The starting design is a nanobody modelled against a death-on-curing family toxin from a type II toxin-antitoxin system of Actinomycetes.

Target: MTPNVLIMINSVVLGGSAEIRDAGLLAAAATRPDAVLAGQDAYPTIEQKAAAVLHSVVRTRPFVRGNKATGWIACRMMLRCHRKRPSLSTAEAYDLIDELVTVDMSVAELVAAMKITDR

Starting nanobody: QVQLVESGGGLVQAGGSLRLSCAASGFTSSIFYMGWYRQAPGKQRELVAAIYPKGYIYYADFVKGRFTISRGNAKNTVYLQMNSLSVEDTAVYYCATELVSDLMISDDLYWGQGTQVTVSS

Backbone model:
């Protein structure tokens, strides 16, 4: 995941130019999937990598607006490249993202809640 | 109703090239995603290449620089230039698309009927 991909998604969500609030938080969200701690990948699976991007964009809000939609679409794009999808209805997806905003949910808990399956 | 029509498949010898085309029509909103998938006999359908807004492109690892996805001059056409073909590339190739209006509603893709690519040794 790169900052330019997140910017592209935000521009589509807004129907115009992307609205970056904090470039440092944007770069951090884009690079989170590749984080290494003590010589070990922090997020070794594609499910965890995609959830890590969603988690960061929703909670740190690198954009002025459209953070929820941008994070969700970015997560789905990453999963699609690996033939995976969240098996949630539209209503369930909205509820999960609202919970992610309001509750201290870990990346691992987010992965479990997305019910990711093969596409 | 969105319609996708693939063309350009056929029989080709190993090492040869084919150019696949996909023409899309009937959309009610902007296209977010256009991609090529393939399905070999007895295997699951797999993503080959995809193109997103502003020219962002994905290739599967097995492509190894042999294939190129591009948009035509008309916004509703996508191509897959396939070079250095091998027997392992034999499959039905499908075009798929997702509209901007569907991004927040469902994860469903619109699919074409497929075009057969057969690579002989």
């Amino acid at each position: 995941m790169t900052p330019n991909v997140l910017i592209m998604i935000n521009s589509v969500v807004l129907g115009g130019s992307a609205e970056i609030r904090d470039a440092g938080l944007l770069a951090a969200a884009a690079t989170r999937p590749d984080a290494v701690l003590a010589g070990q990948d922090a997020y070794p699976t594609i499910e965890q990598k995609a959830a890590a991007v969603l988690h960061s964009v929703v909670r740190t809000r690198p954009f002025v607006r459209g953070n929820k939609a941008t994070g969700w679409i970015a997560c789905r794009m990453m999963l699609r490249c690996h033939r995976k999808r969240p098996s949630l209805s539209t209503a369930e997806a909205y509820d999960l993202i609202d919970e992610l905003v309001t509750v201290d949910m870990s990346v691992a808990e987010l992965v479990a809640a997305m019910k990711i399956t093969d596409r | 109703q969105v319609q996708l029509v693939e063309s350009g498949g056929g029989l080709v010898q190993a090492g040869g090239s084919l150019r696949l085309s996909c023409a899309a029509s009937g959309f009610t909103s902007s296209i977010f995603y256009m991609g090529w998938y393939r399905q070999a006999p007895g295997k699951q359908r797999e993503l080959v290449a995809a193109i997103y807004p502003k020219g962002y492109i994905y290739y599967a690892d097995f492509v190894k620089g042999r294939f190129t996805i591009s948009r035509g001059n008309a916004k509703n056409t996508v191509y897959l230039q396939m070079n250095s073909l091998s027997v392992e590339d034999t499959a039905v190739y499908y075009c798929a698309t997702e509209l901007v209006s569907d991004l927040m509603i469902s994860d469903d893709l619109y699919w074409g009927q497929g075009t057969q690519v057969t690579v002989s040794s």

Residues are numbered sequentially along each chain, not by an antibody scheme. The binder's CDR1 and CDR2 loops set Phe32, Tyr52 and Pro53 against a hydrophobic helical patch formed by target Met8, Val12, Ile73 and Met77. In CDR3, Glu98 and Asp107 pair with a cluster of target arginines that includes Arg76 and Arg80. All structures here are computer predictions, and each effect is calculated from the modelled interface rather than measured. Each mutant is compared with its parent, the best design so far.

## Mutant 1

What does F32V do in CDR1?

It is predicted to be harmful. The parent's Phe32 rests against target Val12, Ile73 and Met77, while the mutant cannot be placed reliably. Valine is probably too short to span that patch.

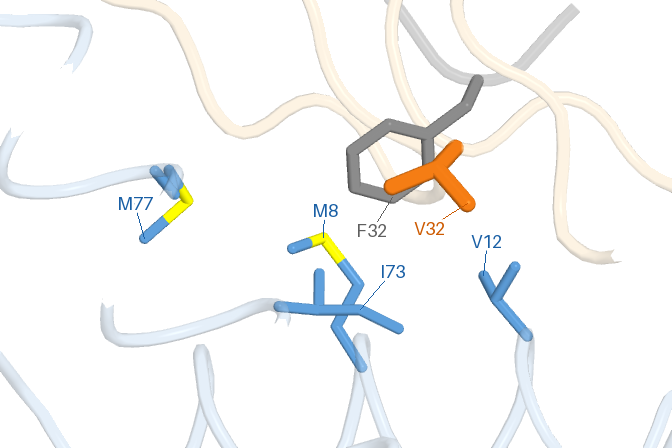
F32V is shown by target Met8, Val12, Ile73 and Met77, with the old side chain gray, the new one orange and target residues blue. Throughout, dashed lines are the polar contacts of just the one model drawn; only those that persist from model to model count as bonds in the text.

## Mutant 2

How does Y52R fare in CDR2?

The calculation disfavors it. Binder Tyr52 lies against target Met8 and Met77, and with arginine the binding arrangement becomes uncertain. A charged group is plausibly a poor partner for two methionines.

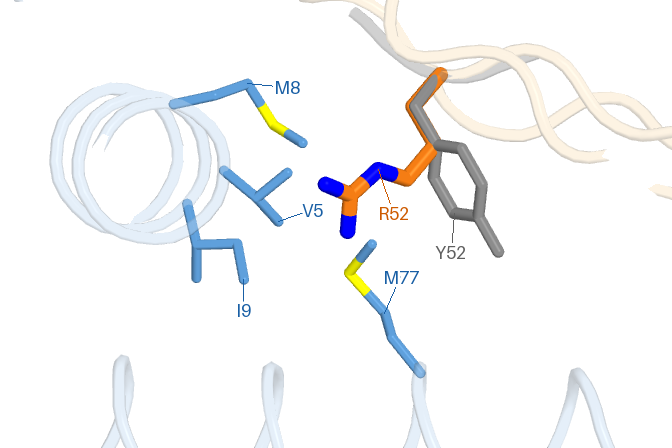
Y52R is overlaid on the parent's pose, near target Val5, Met8, Ile9 and Met77.

## Mutant 3

What follows from F32I?

This mutation is disfavored. No dependable model shows isoleucine taking over the ring's contacts with target Val12, Ile73 and Met77, which suggests that hydrophobicity alone is insufficient.

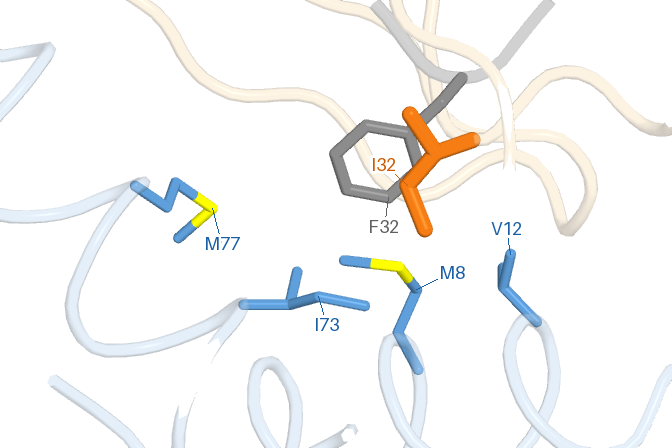
F32I appears beside target Met8, Val12, Ile73 and Met77.

## Mutant 4

And F32L, which branches farther from the backbone?

It too is predicted to be harmful, and its placement is again uncertain. With three aliphatic replacements disfavored, the target patch seems to prefer phenylalanine's broad, flat ring.

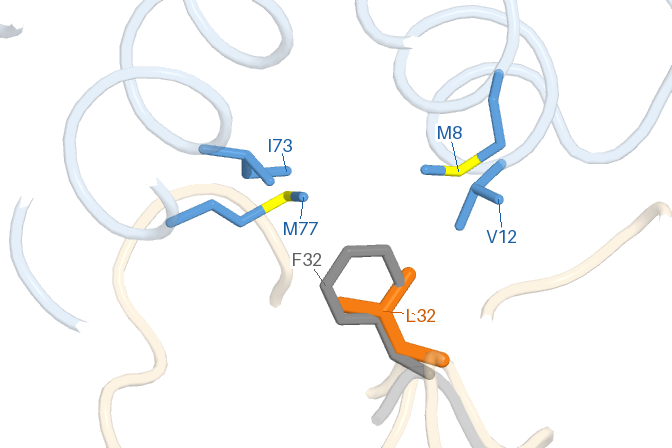
F32L is drawn with target Met8, Val12, Ile73 and Met77.

## Mutant 5

Does I105L matter in CDR3?

It is predicted to be harmless but no improvement, so the parent stays. Binder Ile105 makes a backbone hydrogen bond to target Thr90, whereas leucine packs against that residue. Binder Ser106 also loses its backbone bond to target Arg76, at no evident net cost.

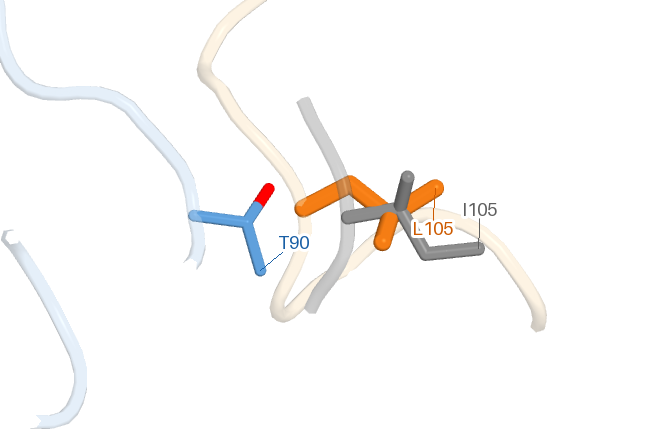
I105L is shown next to target Thr90.

## Mutant 6

What is the effect of Y52A?

The calculation disfavors the change. Alanine removes the ring that covers target Met8 and Met77, and no reliable pose emerges. Since arginine also fares worse, loss of aromatic packing is the likely common cause.

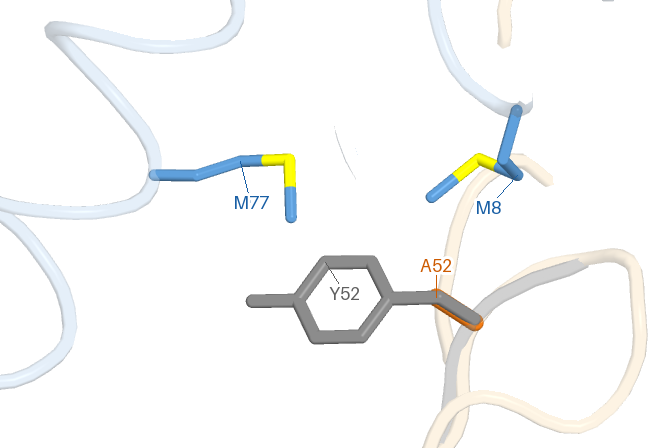
Y52A is overlaid on the parent's pose beside target Met8 and Met77.

## Mutant 7

What happens when I105G removes a side chain?

This is predicted to be helpful, and the mutant becomes the parent. The backbone hydrogen bond at binder position 105 switches from target Thr90 to Arg76, while binder Ser106 loses its own bond to that arginine. Glycine's flexibility may let the loop settle more comfortably.

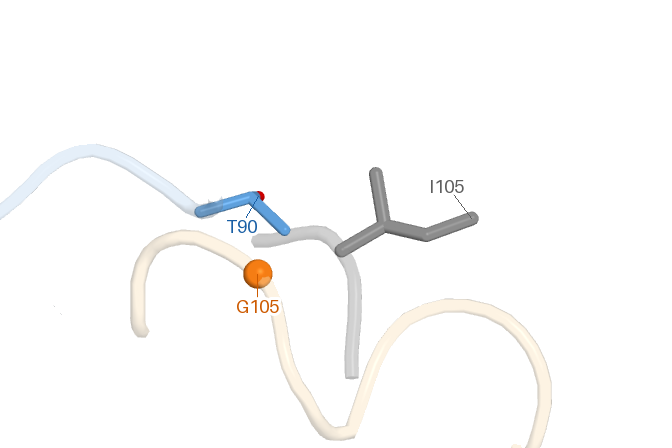
I105G appears with target Thr90.

## Mutant 8

How does Y33M in CDR1 compare?

It is strongly favored by the calculation and is carried forward. Binder Tyr33 presses against target Arg80, which methionine only grazes. The contacts do not explain so large a gain, though the ring may crowd the arginine.

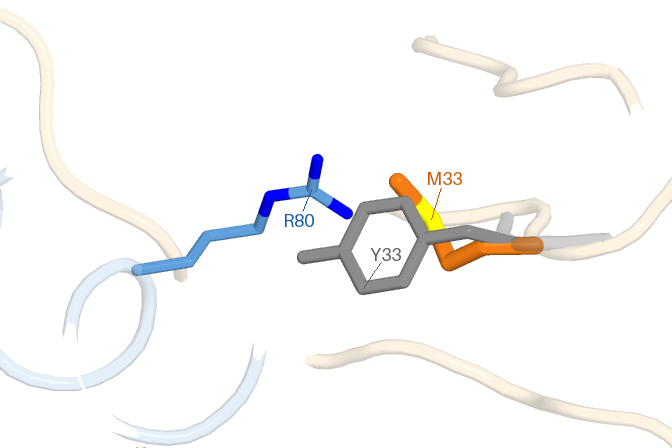
Y33M is drawn beside target Arg80.

## Mutant 9

What comes of adding a charge to CDR3 with L103E?

It is predicted to be very harmful. Binder Leu103 packs against target Ile73 and bonds through its backbone to Arg76, but glutamate merely brushes target Arg76 and Tyr94. Binder Met104 shifts from target Ala69 to Lys68, and binder Asp107 loses its backbone bond to target Arg119. Despite the nearby arginines, this spot appears to need a nonpolar group.

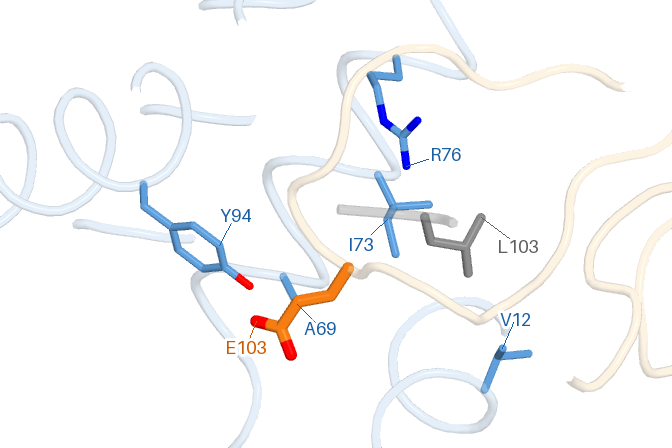
L103E is shown among target Val12, Ala69, Ile73, Arg76 and Tyr94.

## Mutant 10

Where does S106M leave the design?

The calculation is indifferent, and serine stays. In the current parent, binder Ser106 again has a backbone bond to target Arg76. Methionine lacks it and only skims target Arg85, Leu88, Ser89 and Thr90, apparently finding no pocket to fill.

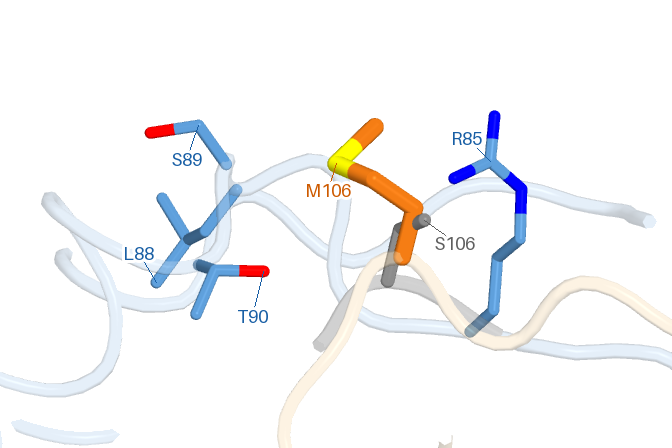
S106M appears near target Arg85, Leu88, Ser89 and Thr90.

## Mutant 11

What does P53Y do in CDR2?

It is heavily disfavored. Binder Pro53 touches target Met8 and Val12, and tyrosine keeps only Val12. A new contact between binder Leu109 and target Arg80 evidently does not compensate.

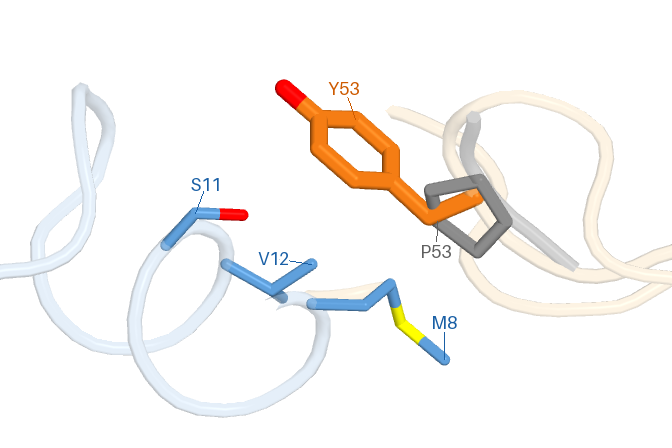
P53Y is drawn with target Met8, Ser11 and Val12.

## Mutant 12

Is P53F, without the hydroxyl, any different?

It is also predicted to be very harmful. Phenylalanine retains both target Met8 and Val12, so lost contacts cannot explain both results. Proline's compactness or its restraint on the loop may be what matters.

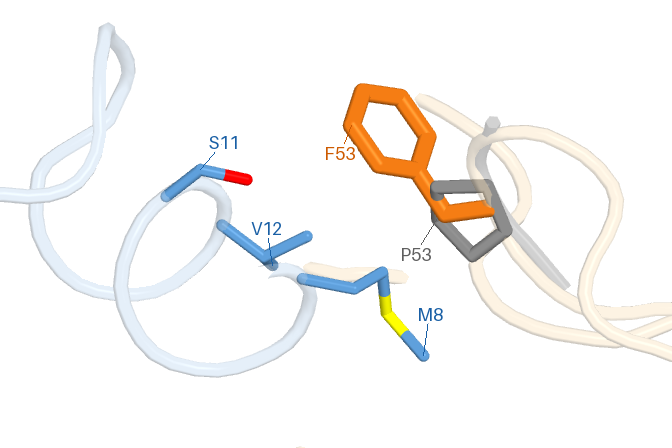
P53F is shown beside target Met8, Ser11 and Val12.

## Mutant 13

How does M104F fare in CDR3?

The calculation disfavors it. The parent's Met104 nestles among target Ala69, Trp72 and Tyr94, and phenylalanine loses the tryptophan contact. A flexible chain probably follows this surface better than a rigid ring.

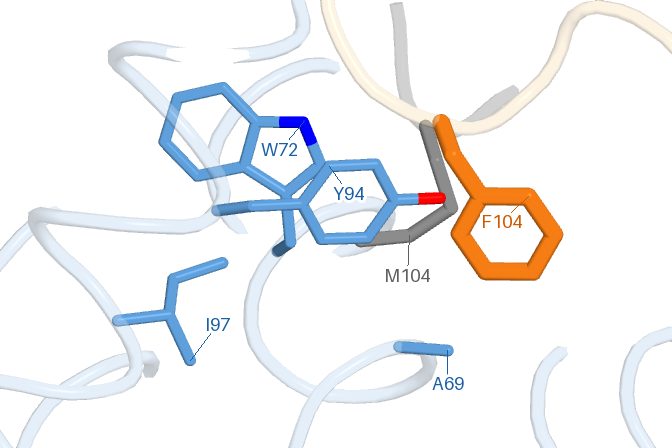
M104F appears among target Ala69, Trp72, Tyr94 and Ile97.

## Mutant 14

What results from lengthening a CDR3 side chain with V100M?

The mutation is predicted to be helpful and joins the parent. Both residues contact target Val12, but hydrogen bonds appear elsewhere: from binder Tyr52 to target Arg80, and from the backbones of binder Met104 and Gly105 to target Trp72. Packing is lost between binder Phe32 and target Met8, and between binder Asp107 and target Arg85. The benefit may come from a resettling of the loops.

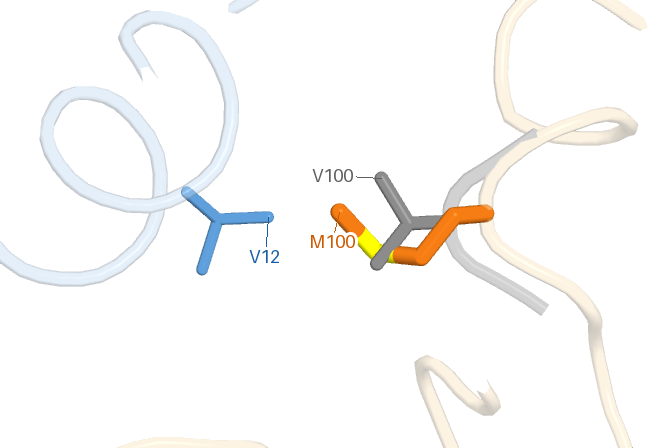
V100M is drawn next to target Val12.

## Mutant 15

What is the consequence of D108P in CDR3?

It is predicted to be neutral and is not kept. Binder Asp108 forms a salt bridge with target Arg85, whereas proline just grazes target Arg76. Binder Met33 gains packing against target Arg80, so the bridge may be either dispensable or compensated.

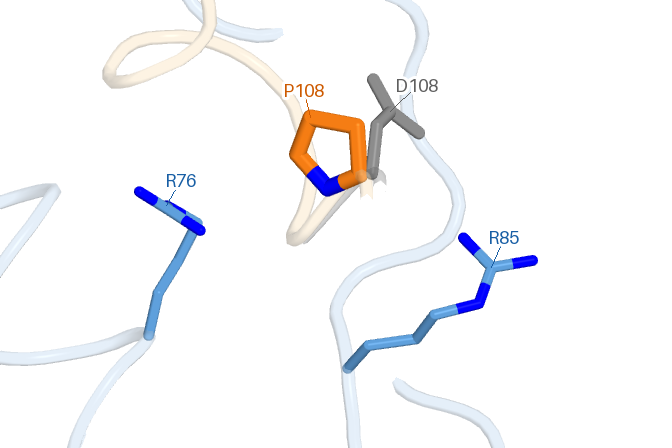
D108P is shown with target Arg76 and Arg85.

## Mutant 16

Does E98D, with the same charge, change anything?

Yes, the calculation disfavors it. Either acid forms salt bridges with target Arg76 and Arg80, but the shorter aspartate may need the loop to adjust. Consistent with that, binder Asp102 gains a backbone bond to target Arg76, while binder Ser106 loses its bond to the backbone of target Leu88.

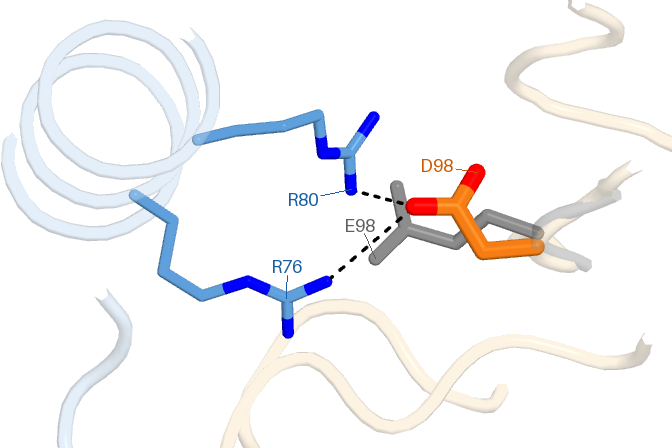
E98D appears beside target Arg76 and Arg80.

## Mutant 17

How does G105R compare with the parent?

It is predicted to be harmful. Binder Gly105 bonds through its backbone to target Trp72 and Arg76, and arginine keeps only the latter. Binder Met104 loses its packing on target Ala69 and its bond to Trp72, and binder Asp107 loses its salt bridge to target Arg76. Some packing is gained elsewhere, but the bulky cation seems to disturb the loop.

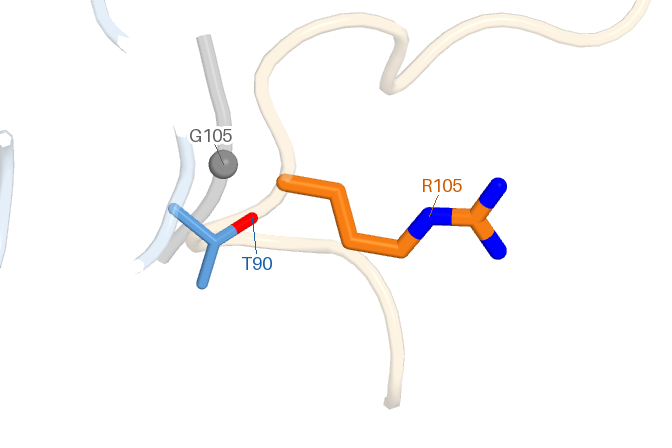
G105R is drawn near target Thr90.

## What the target wants

The best design carries Y33M+V100M+I105G, and the calculation favors it strongly over the start, with a confidently modelled interface.

Its sequence: QVQLVESGGGLVQAGGSLRLSCAASGFTSSIFMMGWYRQAPGKQRELVAAIYPKGYIYYADFVKGRFTISRGNAKNTVYLQMNSLSVEDTAVYYCATELMSDLMGSDDLYWGQGTQVTVSS

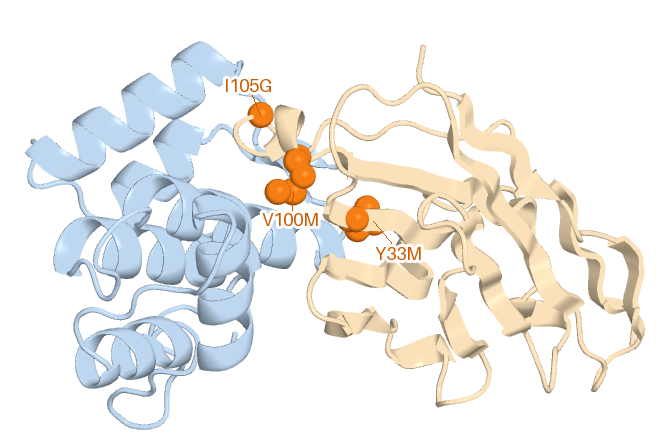
The whole final complex is shown with the target pale blue, the binder pale orange and the side chains that differ from the start as orange spheres.

Against the target's hydrophobic helices, the predictions favor a binder with aromatic rings at 32 and 52, proline at 53, leucine at 103 and flexible methionines at 100 and 104. Against the target's arginines they favor acids: binder Glu98, preferred over the shorter aspartate, pairs with target Arg76 and Arg80, and binder Asp107, never varied here, pairs with those two and Arg119. Methionine is much preferred to tyrosine at binder position 33, and glycine suits 105, where the backbone makes the bonds. Binder positions 106 and 108 each tolerate the one replacement tried.

The predictions argue against smaller aliphatic groups at binder position 32, removing the ring at 52, aromatics at 53, phenylalanine at 104, an acid at 103 and arginine at 105.